# Reshaping a nanobody against a Serratia DUF2913 protein

The target was a DUF2913 family protein from Serratia, possibly a single domain of it: MRFPGKHHLSAQPSGVLRPGSTGHDGIAGTPYAENLFLIRWLAIAQKQKRFPRSVAIDIQWLLDRGRKHGPAGHLRQHLEYLWRSCSGNLAAQSDLFRLTYASETLKDQGWDNYVLDAKEWKSGIVPTPSQHNGFYVEKTALNAAFAQDGRHLHAVTFRVVGDADRFMHVMAEYGLCTRRQGSTSACHTIALEPA

The starting binder was a 122-residue nanobody: QVQLQESGGGLVQAGGSLRLSCAAAGRTFSIYFMGWFRQAPGKEREFVGTMDLEEGTTYYADSVKGRFIISRDNAKNTVYLQMNSLKPEDTAVYYCAANTRPGAISSFYNYWGQGTQVTVSS

Modelled complex:
């Protein structure tokens, strides 16, 4: 089964926290237009029986949600989530998968995310978010924090600009444990800890 | 963490009815779906049905649609599975499950109960 857009936008194992805000090729243009496109795509594919029976209920739920809530239903995010749960080696309930979903939820709320290399991280630079809120993590630490199967092994530090309480709340909604380590003049420092 | 407690399992004759309950307790996150899975001996765990707790909408596997009804207590994080017109092939351990994020509602659940046995005799 093929989702709209390019598979590489949602299939990268280390791409859970992507640079910037775009996770697709921008075909829809606006959130409203994207929602309508996804509804039409899902409905046609459902009628043509292109989805496995094992996800038939999930597809119906996505249609119901998109029709009722419009863009606030977050159809692309949920569809990519479903795709990852069906096609990857990650357990559907893995800690890494929960982090991926939390990060996408924050991005849908206007947060920028940045995955920094070791040099950028050591420099202390915290790129200015495009709006008010951003969260930042070092690439090697992020990759090392999770096992091959997505289990959370080691604490990893996030730098957070903006509404740190909102960041922690969203993480908690996905069963992730966070602890505030402190603040500098530039950002809040928040640890993501194994449960 | 959410703790789920099933109750109401037992032995029933074919054609009979049984009602399962699942209560959620413990550290609170928003629970978005509460649903039911079952596992018969020698078979894989299968989805039975679920309720969207925000909307009240229910979704069912084809094998139980029309016979099983999911409902909830309006004041509680408790859902029920009313099982009617039971058949021997409904014999299984029934598990309550909850998720704290919508998506993959037929398969992805963060929290699981211990299970309750339902046996339907001929």
């Amino acid at each position: 089964m093929r989702f709209p857009g390019k598979h590489h936008l949602s299939a990268q194992p280390s791409g859970v926290l992507r640079p910037g805000s775009t996770g697709h090729d921008g075909i829809a243009g606006t959130p409203y237009a994207e929602n309508l496109f996804l509804i039409r795509w899902l409905a046609i594919a459902q009628k043509q029986k292109r989805f496995p029976r094992s996800v038939a209920i999930d597809i119906q739920w996505l249609l119901d949600r998109g029709r009722k809530h419009g863009p606030a239903g977050h159809l692309r995010q949920h569809l990519e989530y479903l795709w990852r749960s069906c096609s990857g080696n990650l357990a559907a309930q893995s800690d890494l998968f929960r982090l991926t979903y939390a990060s996408e939820t924050l991005k849908d709320q206007g947060w920028d995310n940045y995955v920094l290399d070791a040099k950028e991280w050591k420099s202390g630079i915290v790129p200015t978010p495009s709006q008010h809120n951003g969260f930042y993590v070092e690439k090697t630490a992020l990759n090392a924090a999770f096992a091959q199967d997505g289990r959370h092994l080691h604490a990893v530090t996030f730098r957070v600009v903006g509404d740190a309480d909102r960041f922690m709340h969203v993480m908690a909604e996905y069963g992730l444990c966070t602890r505030r380590q402190g603040s500098t003049s530039a950002c809040h420092t928040i640890a993501l800890e194994p449960a | 963490q959410v703790q789920l407690q099933e109750s109401g399992g037992g032995l029933v004759q074919a054609g009979g009815s049984l009602r399962l309950s699942c209560a959620a307790a413990g550290r609170t996150f928003s629970i978005y779906f509460m649903g039911w899975f079952r596992q018969a001996p020698g078979k894989e765990r299968e989805f039975v049905g679920t309720m969207d707790l925000e909307e009240g909408t229910t979704y069912y596997a084809d094998s139980v649609k029309g016979r099983f009804i999911i409902s909830r207590d309006n004041a509680k994080n408790t859902v029920y599975l009313q099982m009617n017109s039971l058949k021997p092939e409904d014999t299984a351990v029934y598990y309550c499950a909850a998720n704290t994020r919508p998506g993959a509602i037929s398969s992805f659940y963060n929290y699981w109960g211990q299970g309750t046995q339902v046996t339907v005799s001929s």

The site lay on helices, roughly from the target's Arg53 to Cys86. Nonpolar and aromatic residues such as Ile57, Trp61 and Tyr81 sat among charged ones, including Asp58, Asp64 and Lys68. The nanobody met this surface mainly with its CDR2 and CDR3 loops, helped by CDR1 and the framework. Numbering here is sequential along each chain, not an antibody scheme.

All structures and binding outcomes below were computationally predicted, not measured. Each candidate was built from, and compared with, the best design so far, called the parent.

## 1. Y59S

The binder's Tyr59, in CDR2, lay against the target's Ile57, Gln60 and Trp61 and hydrogen-bonded to Asp64. With serine there, the candidate was inferior by the score and was dropped. No reliable pose emerged. Serine keeps a hydroxyl, but probably lacks the bulk to cover this patch and the length to reach Asp64.

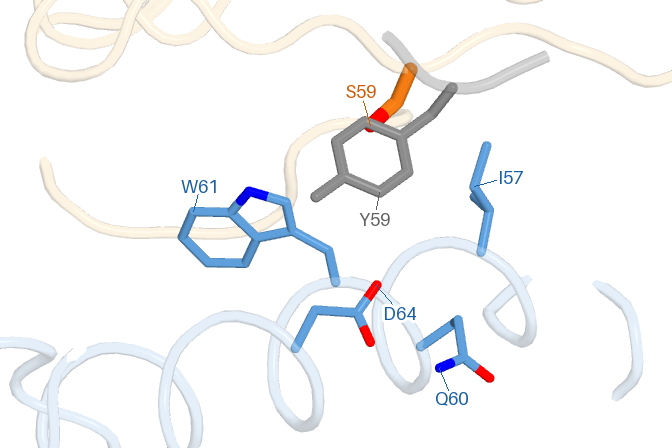
Y59S beside the target's Ile57, Gln60, Trp61 and Asp64, with the old side chain gray, the new one orange and target residues blue. Only one of the repeated predictions is pictured each time, with dashes for its possible hydrogen bonds; the text follows the consensus of the predictions, so the two can differ.

## 2. I105K

In CDR3, Ile105 touched the target's Ile57, Asp58 and Trp61, and its backbone hydrogen-bonded to Asp58. Lysine left the score about level, so the parent stayed. In a shifted pose, Lys105 kept the backbone bond, reached the target's Cys86 and bonded to the backbone of Ser85. The binder's Ser106 lost its bonds to Asp58, so gains and losses may have cancelled.

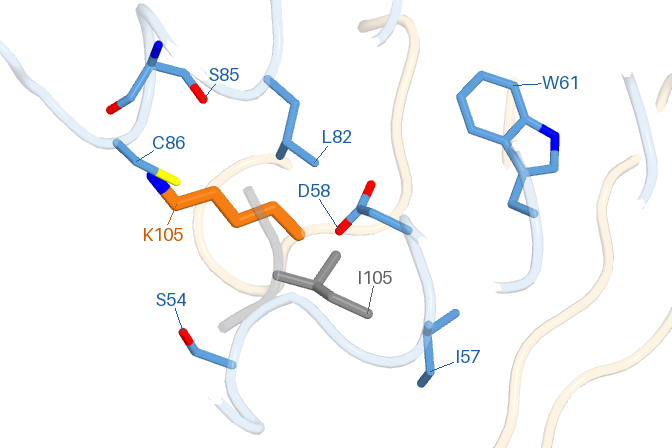
I105K with the target's Ile57, Asp58, Trp61, Ser85 and Cys86.

## 3. I105S and S106A

This candidate changed Ile105 along with Ser106, which hydrogen-bonded to the target's Asp58 and the backbone of Ser54. By the score it was roughly equal to the parent, and it was not kept. The pose moved, and Ser105 took over the bonds Ser106 had made, while Ala106 had no lasting contact. That handover may explain the tie.

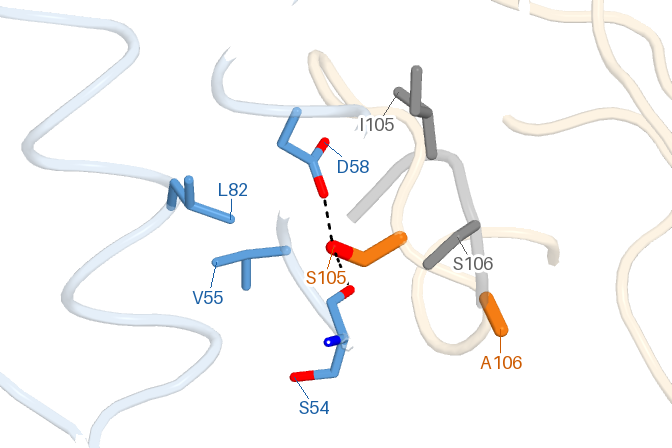
I105S and S106A near the target's Ser54, Val55, Asp58 and Leu82, with the old binder laid onto the new pose.

## 4. Y32L and F108I

Tyr32 in CDR1 only grazed the target's Glu173, and Phe108 in CDR3 brushed its Tyr81 and Ser94. Replacing both made little difference to the score, and the parent remained. Neither new residue held a contact. The pose shifted, and the binder's Asp62 lost its salt bridge to the target's Arg53. Both rings seemed peripheral in this parent.

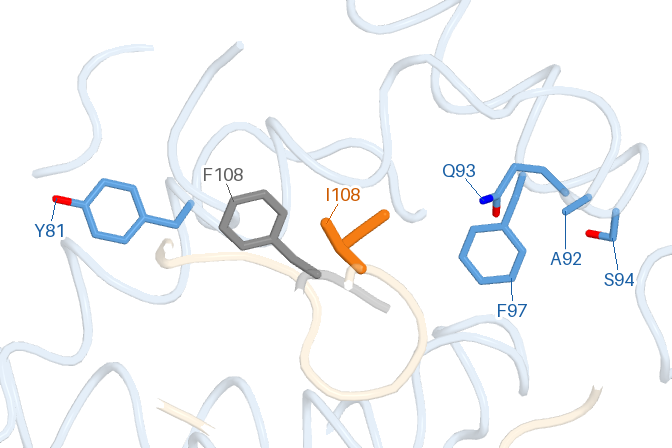
F108I near the target's Tyr81, Gln93, Ser94 and Phe97.

## 5. F108R

Here the lightly engaged Phe108 became arginine. The result was a near tie by the score, with no change of parent. Arg108 rested on the target's Ser85 and hydrogen-bonded to its backbone, but the binder's Asp62 again lost Arg53, possibly offsetting the gain.

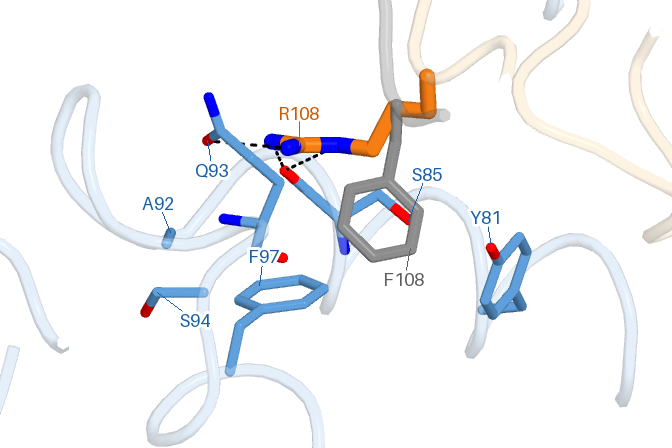
F108R with the target's Tyr81, Ser85 and Ser94.

## 6. Y59K and R101V

Lysine replaced Tyr59, the ring on the target's Ile57 and Trp61, and valine replaced CDR3's Arg101, which leaned on the target's Tyr174. The pair proved inferior by the score and was discarded. The pose was uncertain. Losing the tyrosine could have been enough, as in candidate 1, but the two effects could not be separated.

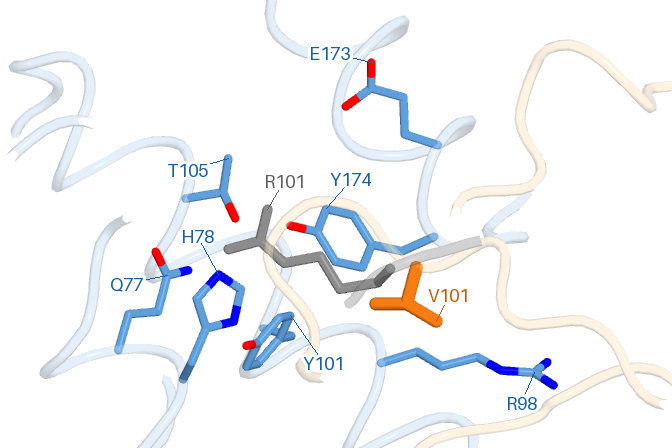
R101V near the target's His78, Glu173 and Tyr174, with the variant laid onto the parent's pose.

## 7. G103D

Gly103 of CDR3 made glancing contact with the target's Trp61, His78 and Tyr81. Aspartate gave a candidate inferior by the score, so glycine stayed. No dependable pose was found. A charged side chain may have crowded these rings, or the loop may have needed glycine's backbone freedom.

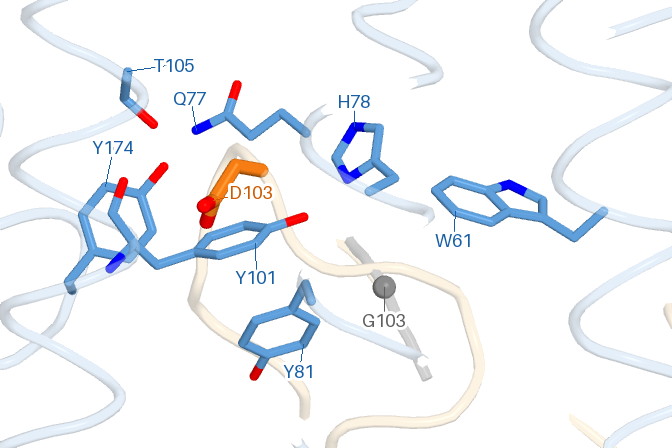
G103D among the target's Trp61, His78 and Tyr81, with the variant laid onto the parent's pose.

## 8. F33L and A104P

Phe33 in CDR1 rested on the target's Trp61, and Ala104 in CDR3 on its Tyr81. By the score, this double substitution was inferior, and it went no further. The binder could not be placed with confidence. Leucine gives up a flat aromatic face, while proline restricts the backbone and removes its amide hydrogen; either could have mattered.

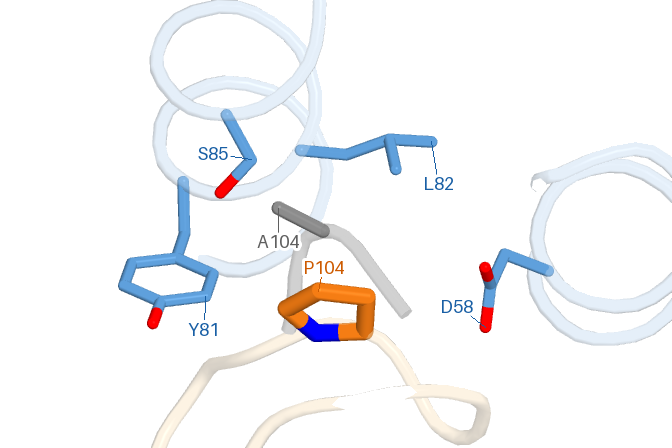
A104P beside the target's Asp58, Tyr81, Leu82 and Ser85.

## 9. A104G

This substitution removed only the methyl group that Ala104 set against the target's Tyr81. The parent held, as glycine was inferior by the score. With no trustworthy pose, the cause is an inference: alanine may both fill a small space and steady the loop.

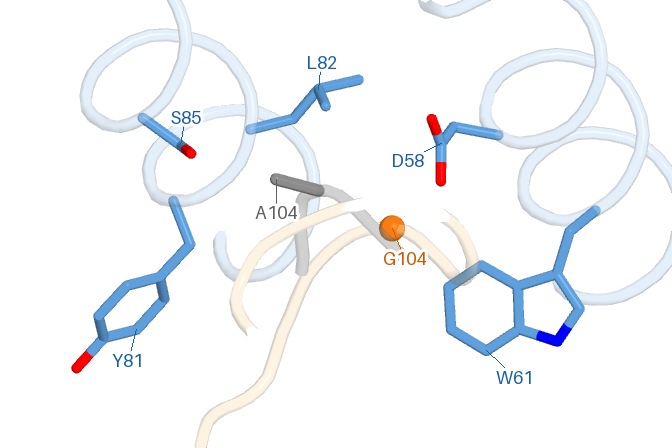
A104G with the target's Asp58, Trp61, Tyr81 and Leu82.

## 10. E55D and S106N

Glu55 in CDR2 formed a salt bridge with the target's Lys68 and a hydrogen bond with His69, while Ser106 bonded to its Ser54 and Asp58. Though chemically modest, the substitutions were inferior by the score and were set aside. The pose was unresolved. Aspartate may have fallen short of its partners, or asparagine may have been too bulky.

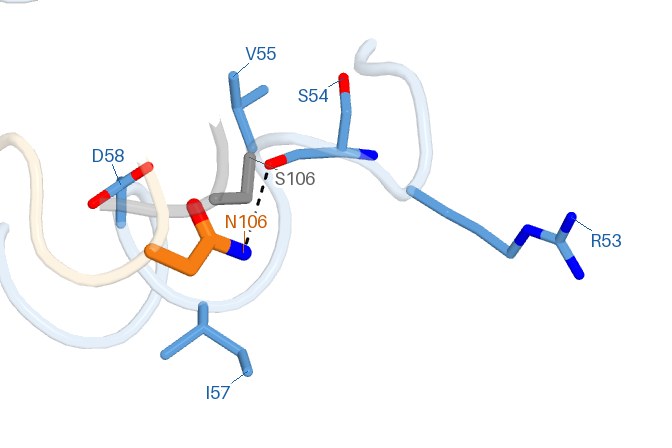
S106N near the target's Arg53, Ser54, Ile57 and Asp58.

## 11. A104S and Y109D

Ala104, against the target's Tyr81, gained a hydroxyl, and Tyr109, a CDR3 residue without stable target contact, became aspartate. This candidate came out inferior by the score and was not retained. It gave no convincing pose. Every replacement of Ala104 had now accompanied a setback, suggesting a preference for alanine, although only glycine was tested alone.

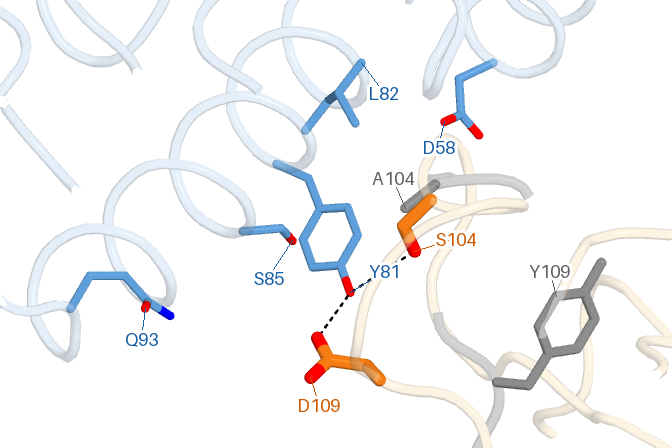
A104S and Y109D with the target's Asp58, Tyr81, Ser85 and Gln93.

## 12. I105L and S106A

Leucine replaced Ile105, which lay on the target's Ile57, Asp58 and Trp61, and alanine removed the hydrogen-bonding hydroxyl of Ser106. The candidate was superior by the score and became the parent.

In a shifted pose, Leu105 settled against the target's Val55, Asp58 and Leu82 and kept the backbone bond to Asp58. Ala106 had no lasting contact, and the binder's Arg101 gained a hydrogen bond to the target's Tyr81. Candidate 3 differed only in having serine at 105, so leucine made the difference on this background, probably by fitting the nonpolar patch at Val55 and Leu82.

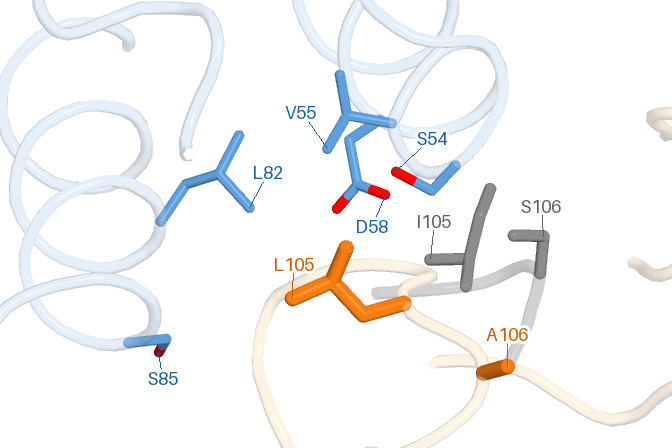
I105L and S106A beside the target's Ser54, Val55, Asp58 and Leu82, with the old binder laid onto the new pose.

## 13. E54N and Y59I

In the new parent, CDR2's Glu54 formed a salt bridge with the target's Arg65, and Tyr59 still spanned its Ile57, Gln60, Trp61 and Asp64. Changing both was far inferior by the score, and neither substitution was kept. No credible pose remained. Asparagine lacks the charge, and isoleucine lacks both ring and hydroxyl, so the loss may have come from either.

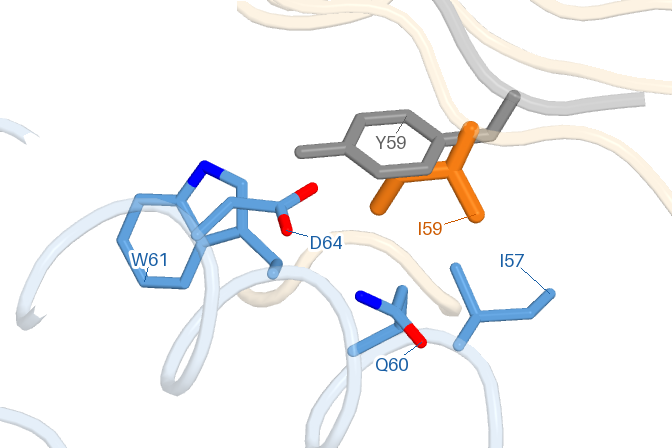
Y59I with the target's Ile57, Gln60, Trp61 and Asp64.

## 14. F33I and F108I

Both phenylalanines became isoleucine: Phe33 on the target's Trp61, and Phe108, now seated against its Tyr81 and Ser85. The candidate was inferior by a wide margin in the score and was dropped. Its placement was unreliable. F108I had been tolerated in candidate 4, which casts suspicion on F33I, but Phe108 had since become more engaged.

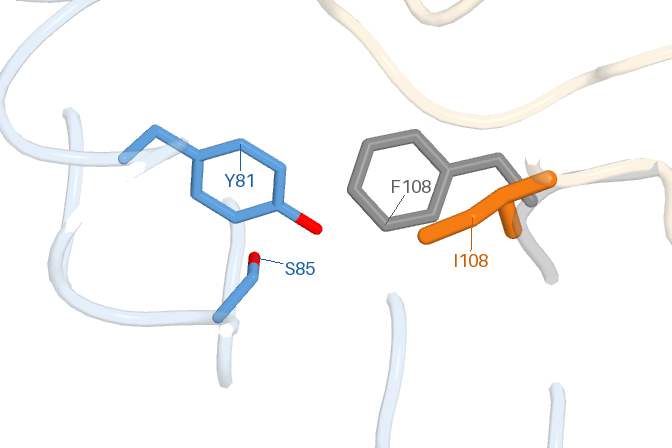
F108I near the target's Tyr81 and Ser85, with the variant laid onto the parent's pose.

## 15. D52W and T57D

In CDR2, Asp52 touched and hydrogen-bonded to the target's Trp61, while Thr57 skimmed its Asp64. Superior by the score, this pair was carried forward.

The pose adjusted, and Trp52 spread across the target's Trp61, Asp64, Arg65 and His69. The binder's Asp57 formed a salt bridge with Lys68 as Glu55 lost its own, though it also sat near the like-charged Asp64. The broad indole contact plausibly helped, but neither substitution was tested alone.

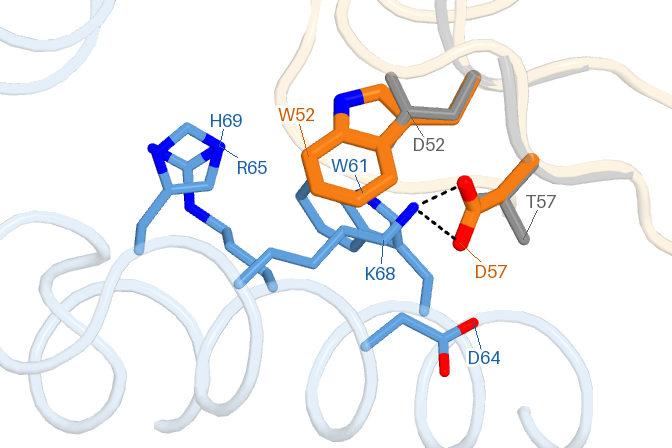
D52W and T57D with the target's Trp61, Asp64, Arg65, Lys68 and His69, with the old binder laid onto the new pose.

## 16. N99T

Asn99, at the start of CDR3, had no persistent contact with the target. Threonine was superior by the score and gave the next parent. It made no lasting contact either, and the binder's Ala104 stopped touching the target's Ile57. The contacts did not explain the gain; an effect on loop shape is one possibility.

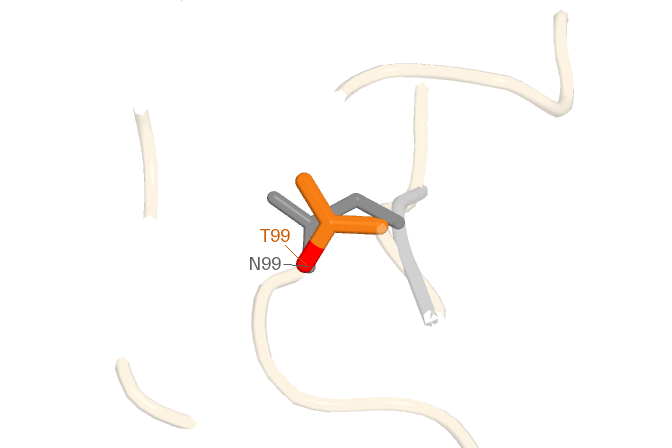
N99T, with no target residue close enough to be drawn.

## 17. E55D and L105Y

Glu55 touched the target's Lys68 and hydrogen-bonded to His69, and Leu105 nestled against its Val55, Asp58, Leu82 and Cys86. Substituting both proved far inferior by the score, leaving the parent in place.

In the shifted pose, Asp55 scarcely reached Lys68 or His69. Tyr105 kept the backbone bond and lay on the target's Ser54, Val55 and Cys86, but missed Leu82. The binder's Trp52 also slipped off Asp64 and His69. A shorter acid, an oversized ring or both may have unseated the interface.

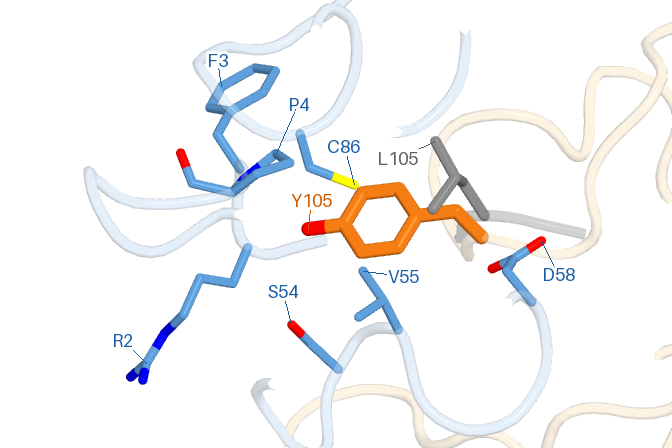
L105Y near the target's Ser54, Val55, Asp58 and Cys86, with the old binder laid onto the new pose.

## The final design

Candidate 16 was the best overall, carrying D52W, T57D, N99T, I105L and S106A. It was far superior to the start by the score, and its predicted interface was confident.

Its sequence was: QVQLQESGGGLVQAGGSLRLSCAAAGRTFSIYFMGWFRQAPGKEREFVGTMWLEEGDTYYADSVKGRFIISRDNAKNTVYLQMNSLKPEDTAVYYCAATTRPGALASFYNYWGQGTQVTVSS

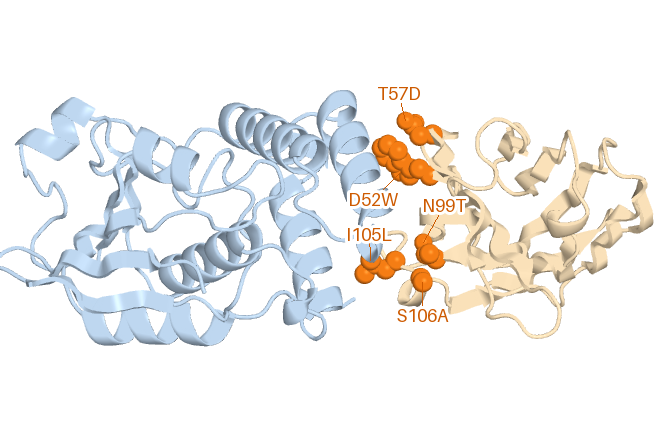
The whole final complex, with the target pale blue, the binder pale orange and side chains that differ from the start as orange spheres.

## What this target wants from a binder

The predictions favored aromatic cover around the target's Ile57 and Trp61, supplied by the binder's Phe33, Phe47, Trp52 and Tyr59. The evidence was firmest for Tyr59, whose hydroxyl also reached Asp64. Beside this patch, the target's Lys68 and His69 were met by the binder's acidic Asp57 and Glu55.

In CDR3, the predictions favored leucine at 105, fitted against the target's Val55, Leu82 and Cys86, with the backbones of 104 and 105 bonding to Asp58. Glycine suited 103 and alanine suited 104. The binder's Arg101, Pro102 and Phe108 surrounded the target's Tyr81. Threonine was preferred to asparagine at 99 for unclear reasons, and the hydroxyl at 106 was dispensable.

They argued against losing Tyr59, putting aspartate at 103 or trimming Ala104 to glycine. Removing the ring at 33, shortening Glu55, neutralizing Glu54 and placing tyrosine at 105 also looked risky, though each was tried only alongside another substitution.